A tyrosine set between two aspartates marks this site on the dTTP/UTP pyrophosphatase of Clostridium tetani. Its loop lies beside a helix carrying charged and greasy side chains, with strands nearby. The binder is a nanobody of 120 residues.

Target sequence: MNFILASSSERRKELLKRIVENFEVIPSDYDEKEVAFNGNCSEYVMELSKGKALNVASKLKRDSGIIIASDTIVYFNGEVLGKPSSKEHAYEMLKSLSGEVHEVYSGIVIYDLSSKKIKADYSCSKVKFSNLDDKMIREYIKTGEPMDKAGSYGIQGYGGIFVEKIHGCYYNIVGLPINKLYFLLKEMGVNL

Starting nanobody: QVQLQESGGGLVQPGGSLRLSCTASESIDLFASMGWYRQISGKERELVARIRILGGITDYSDSVKGRFTITRDNTKNTVYLQMNSLKRGDTAVYYCNALRYEGPKPRQIWGQGTQVTVSS

All structures and binding effects here are computed, and none has been checked by experiment. Numbering runs sequentially along each chain, not by an antibody scheme. Mutations are always in the binder, and each variant is compared with the parent, the best design so far.

Q: In CDR2, Arg52 forms a salt bridge with target Glu43, and Leu54 rests on target Met46 and Glu47. What do R52I and L54F do together?

A: Computed binding goes down sharply, and the model cannot place the nanobody reliably. Isoleucine cannot pair with a charge, and phenylalanine may be too bulky. Either could be responsible.

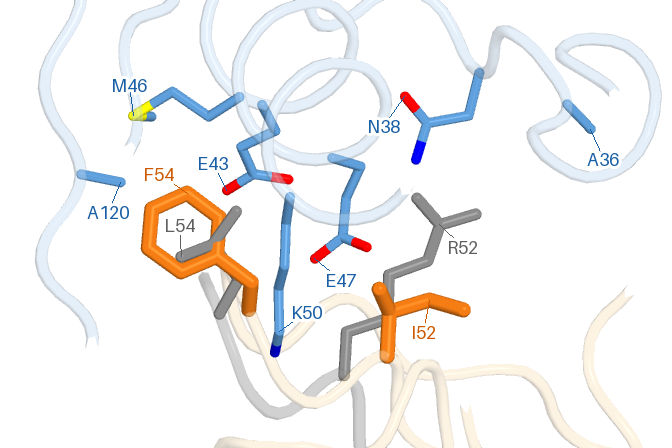
R52I and L54F near target Glu43, Met46 and Glu47, with old side chains in gray, new ones in orange and target residues in blue. Dashes in these pictures mark polar contacts in a single prediction; some don't hold up in repeat predictions, and the text doesn't count them.

Q: Leu30 in CDR1 lies against target Leu54 and Tyr111. Tyr101 in CDR3 contacts target Tyr30, Lys50, Gly51 and Leu54, and hydrogen-bonds to Glu47. How does L30Y with Y101F fare?

A: It is far inferior by the score, with no dependable pose. Phenylalanine keeps the ring but lacks the hydroxyl that presumably bonds to the glutamate, while tyrosine may crowd the leucine's greasy patch.

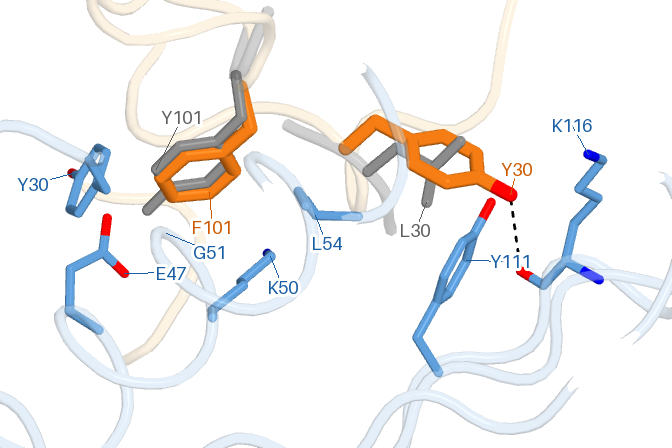
L30Y and Y101F beside target Tyr30, Glu47, Leu54 and Tyr111.

Q: The backbones of binder Phe31 and Pro104 hydrogen-bond to target Lys50 and Asp31, respectively. Binder Ile53 and Gly103 only graze the target. What follows from F31S, I53P, G103D and P104Y?

A: The set is predicted to impair binding severely, and no clear complex emerges. Backbone bonds depend on loop shape, which moving prolines and replacing a glycine could disturb.

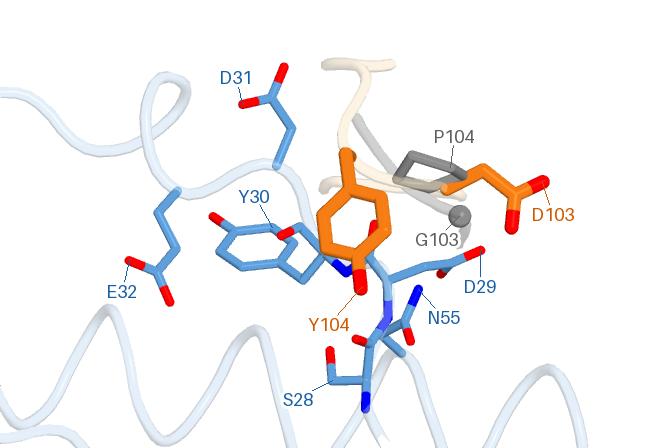
G103D and P104Y, overlaid on the parent's pose, near target Asp29, Tyr30, Asp31 and Asn55.

Q: Binder Leu54 sits on target Met46 and Glu47, Ile57 brushes target Asn40 and Glu43, and Gly103 skims target Tyr30, Asn55 and Ser58. What about L54M, I57T and G103L?

A: This variant greatly underperforms in silico, and its position is uncertain. Methionine preserves greasiness but not leucine's branched shape, and there may be little room for a side chain at 103.

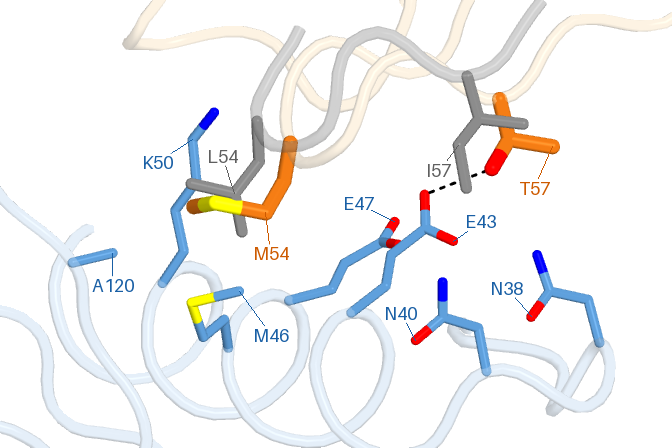
L54M and I57T with target Asn40, Glu43, Met46 and Glu47.

Q: Ala32 in CDR1 hardly reaches target Glu47, while Pro106 in CDR3 leans on target Tyr30 and Glu34. What happens with A32K and P106T?

A: Computed binding goes up, and this variant becomes the parent. Lys32 lies along target Glu47 and hydrogen-bonds to the backbone of target Glu34. Thr106 bonds to that same Glu34 through both backbone and side chain, which proline cannot do. Elsewhere, binder Ser27 and Asp29 bond to the backbones of target Lys116 and Ile118, respectively, and Asp29 also meets target Lys117. Hydrogen-bond donors seem to suit this acidic patch, though the two mutations share the credit.

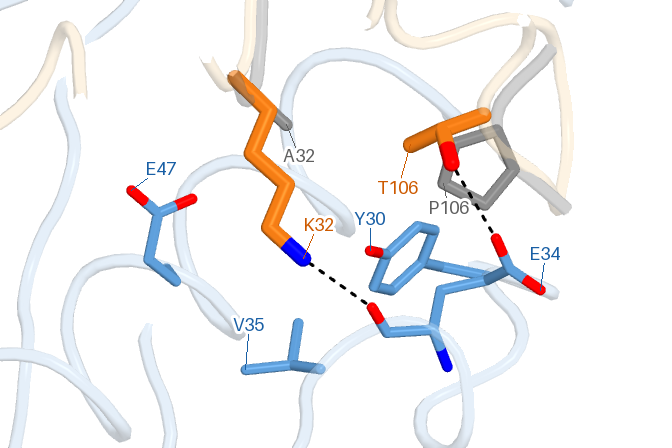
A32K and P106T around target Tyr30, Glu34 and Glu47.

Q: Binder Lys32 now engages target Glu34 and Glu47, whereas Arg100 has no lasting contact. What is the effect of K32A with R100K?

A: The pair is predicted to be harmful. Ala32 only brushes target Glu47, and Lys100 holds nothing steadily. Binder Leu30 picks up target Ile118, but Ser27 and Asp29 release the target strand from Lys116 to Ile118. Losing Lys32 is the likelier cause, although R100K could act indirectly.

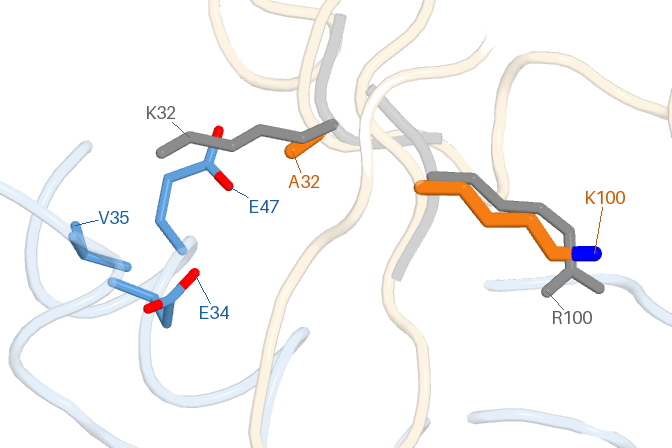
K32A and R100K, with target Glu34, Val35 and Glu47.

Q: Binder Leu54 covers target Met46, Glu47 and Lys50, and binder Tyr101 spans target Tyr30 and the helix, bonding to Glu47. How do L54Y and Y101L compare with the parent?

A: Computed binding falls steeply, leaving no trustworthy pose. Leucine at 101 offers neither a flat ring nor a hydroxyl, and tyrosine at 54 may overfill its space.

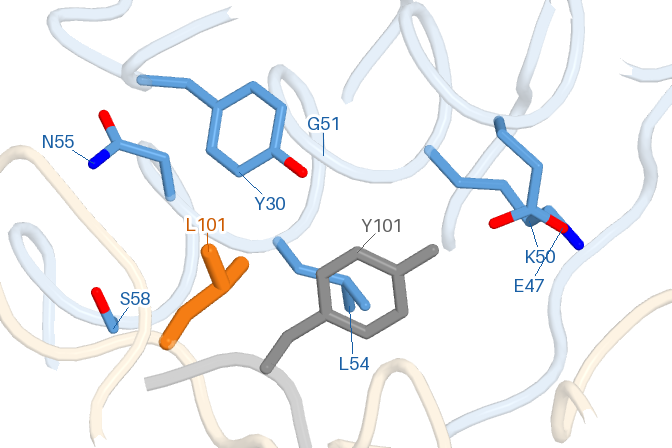
Y101L among target Tyr30, Glu47, Lys50, Gly51 and Leu54.

Q: Binder Ile57 grazes target Glu43, and Tyr101 lies on the helix. The backbones of binder Gly103 and Pro104 bond to target Asn55 and Asp31, respectively. What comes of I57T, Y101R, G103H and P104G?

A: The variant is much inferior by the score and cannot be placed with confidence. Arginine might pair with target Glu47, but it would also approach target Lys50 and lacks tyrosine's ring. The neighboring mutations may reshape CDR3 as well.

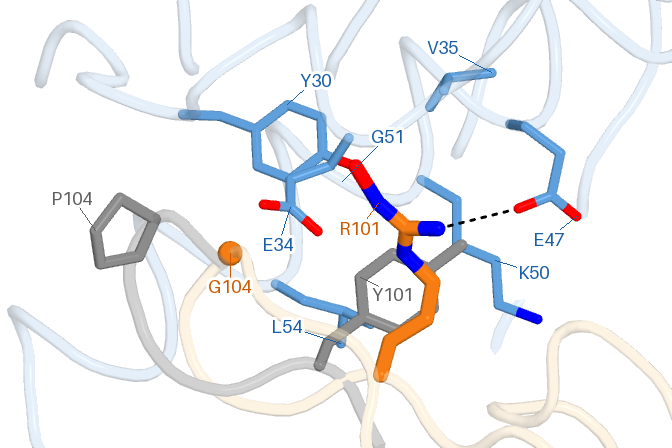
Y101R and P104G near target Tyr30, Glu47, Lys50 and Gly51.

Q: Binder Asp29 bonds through its backbone to target Lys50, touches target Lys117 and Ile118, and bonds to the latter's backbone. Binder Leu54 rests on target Met46, Glu47 and Lys50. What do D29N and L54F yield?

A: They are predicted to be very harmful, and no firm pose results. Asparagine removes a negative charge from a lysine-rich area. However, L54F also appeared in an earlier steep loss, so D29N need not be the cause.

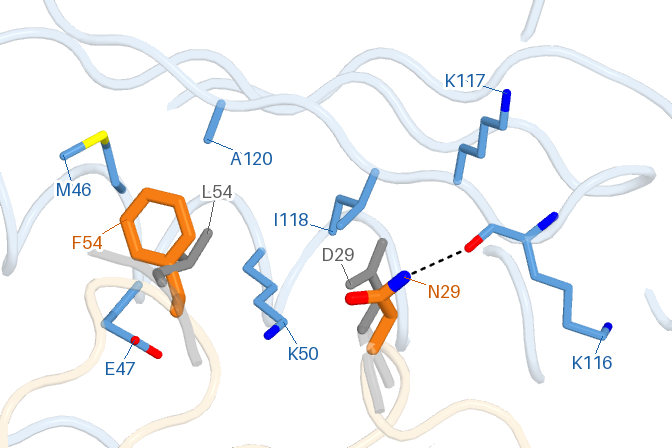
D29N and L54F with target Met46, Lys50, Lys117 and Ile118.

Q: Binder Lys32 holds target Glu34 and Glu47, Gly103 bonds to target Asn55, and Lys105 forms salt bridges with target Asp31 and Glu34. Where do K32H, G103S and K105H lead?

A: Computed binding goes down a long way. Both histidines barely meet the glutamates, the salt bridges vanish, and Ser103 touches target Asn55 and its surroundings only lightly. As in the K32A variant, binder Leu30 gains target Ile118 while Ser27 and Asp29 leave the strand. Histidine, shorter and mostly neutral, is probably a poor substitute for lysine against these acids.

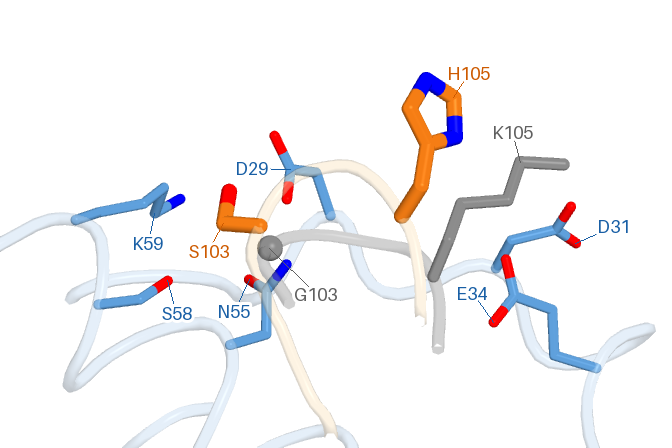
G103S and K105H near target Asp31, Glu34, Asn55 and Ser58.

Q: Binder Gly55 and Gln108 make no steady contact, and Pro104 shares a backbone hydrogen bond with target Asp31. What is the result of G55F, P104R and Q108E?

A: The variant outperforms the parent in silico and replaces it. Phe55 settles on target Glu43 and Met46. Arg104 keeps the backbone bond, and also lies against target Asp29 and bonds to its backbone. Glu108 stays out of contact. Covering the methionine and bringing positive charge to the acidic loop could both contribute.

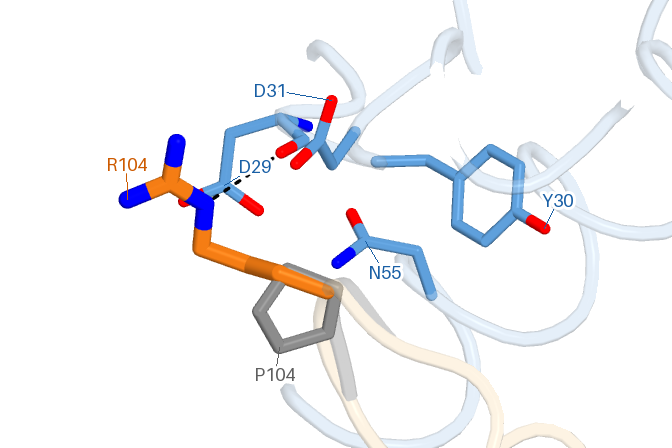
P104R beside target Asp29, Tyr30 and Asp31.

Q: Binder Phe55 covers target Glu43 and Met46, Tyr101 lies on the helix, Arg104 holds target Asp29 and Asp31, and Thr106 bonds to target Glu34. What do F55L, Y101K, R104S and T106P do?

A: They are predicted to impair binding greatly, with no convincing complex. Proline has no backbone NH to donate, serine lacks arginine's reach, and the rings at 55 and 101 are gone. These possible costs cannot be separated.

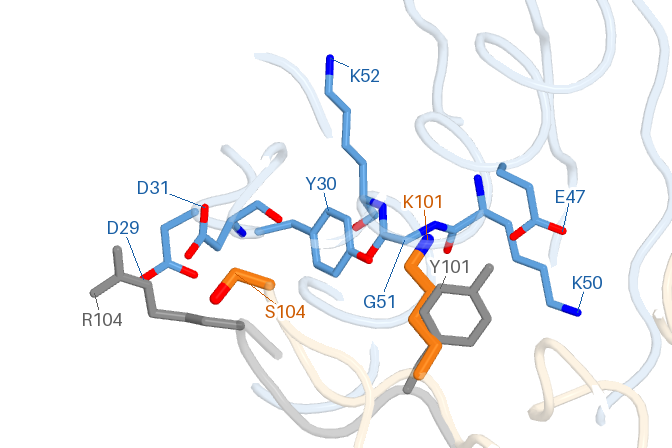
Y101K and R104S, overlaid on the parent's pose, near target Asp29, Asp31, Glu47 and Lys50.

Q: Binder Ile28, Ser33, Gly56 and Glu102 have no persistent contact with the target. How do I28L, S33V, G56N and E102A fare?

A: The set is predicted to be helpful and is carried forward. None of the new residues makes a steady contact either, so contacts do not explain the gain. Better loop support, or less negative charge near an acidic surface, are only guesses.

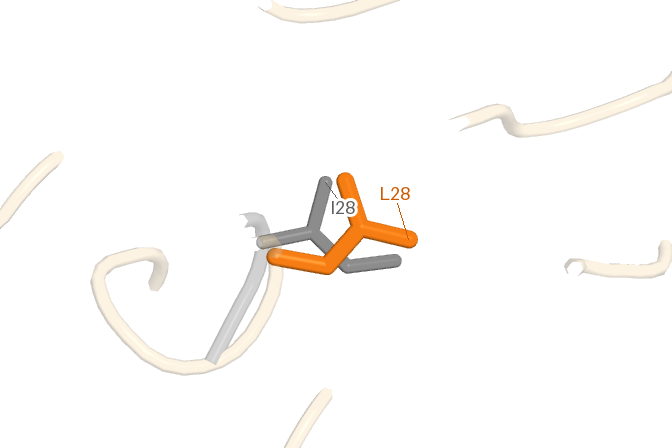
I28L, with no target residue close enough to be drawn.

Q: Binder Asp29 links target Lys50 with the strand, Lys32 and Thr106 both bond to target Glu34, and Arg52 pairs with target Glu43. What follows D29F, K32A, R52K and T106V?

A: Computed binding drops heavily, and the pose becomes unreliable. Phenylalanine, alanine and valine all lack hydrogen-bonding side chains, a plausible cause. Lysine keeps the charge at 52, so this variant says little about whether arginine itself is needed.

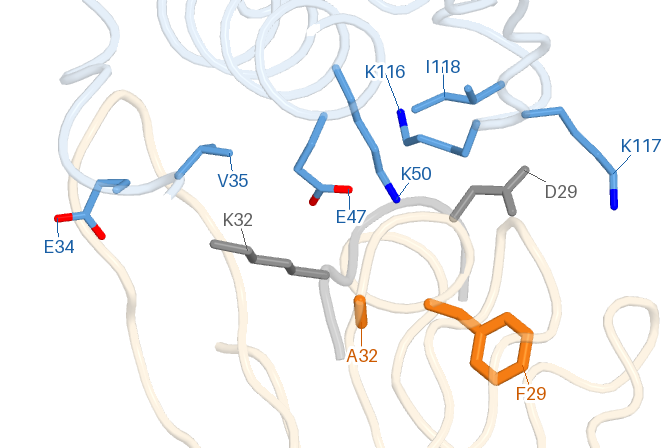
D29F and K32A, overlaid on the parent's pose, near target Glu34, Glu47, Lys50 and Ile118.

Q: Binder Leu54 now nestles among target Met46, Lys50 and Ala120, while Arg104 holds target Asp29 and Asp31. What about L54W with R104V?

A: The variant underperforms badly in silico, without a credible pose. Tryptophan may not fit, and valine gives up arginine's charge and length. Every replacement of binder Leu54 accompanies a large loss, suggesting a shape-specific fit, though none is tested alone.

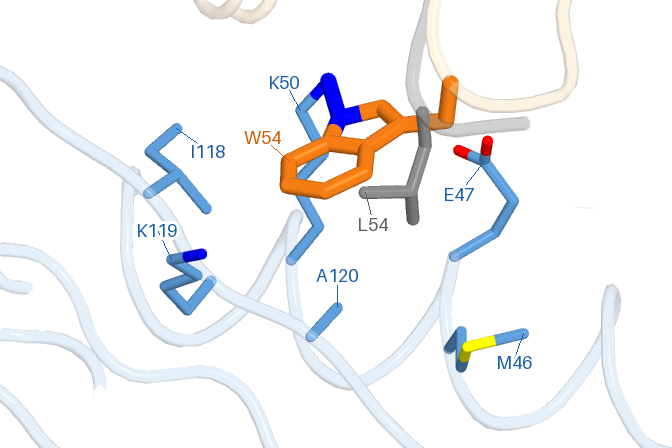
L54W among target Met46, Lys50 and Ala120.

The best design overall carries I28L, A32K, S33V, G55F, G56N, E102A, P104R, P106T and Q108E. Its interface is modelled with confidence, and its predicted binding is far better than that of the starting nanobody.

Final sequence: QVQLQESGGGLVQPGGSLRLSCTASESLDLFKVMGWYRQISGKERELVARIRILFNITDYSDSVKGRFTITRDNTKNTVYLQMNSLKRGDTAVYYCNALRYAGRKTREIWGQGTQVTVSS

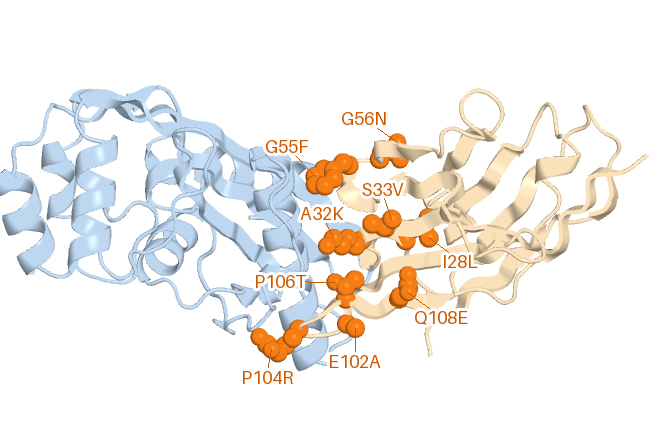
The final complex, with the target in pale blue, the binder in pale orange and side chains that differ from the start as orange spheres.

On the target helix, the predictions favor a tyrosine at binder position 101 that lies over Gly51 and bonds to Glu47. They also favor leucine at 54 and phenylalanine at 55 on target Met46, and arginine at 52 opposite target Glu43. For the acidic stretch of target Asp29, Asp31 and Glu34, they favor positive charges and hydrogen-bond donors: binder Lys32, Arg104, Lys105 and Thr106. In CDR1, Ser27 and Asp29 hold the target strand, Leu30 covers target Leu54 and Tyr111, and the backbones of Asp29 and Phe31 bond to target Lys50.

The predictions disfavor replacing binder Leu54 or Tyr101, adding a side chain at Gly103, and removing positive charge opposite the target's acids. Because every variant combines mutations, these preferences are inferences from groups of changes.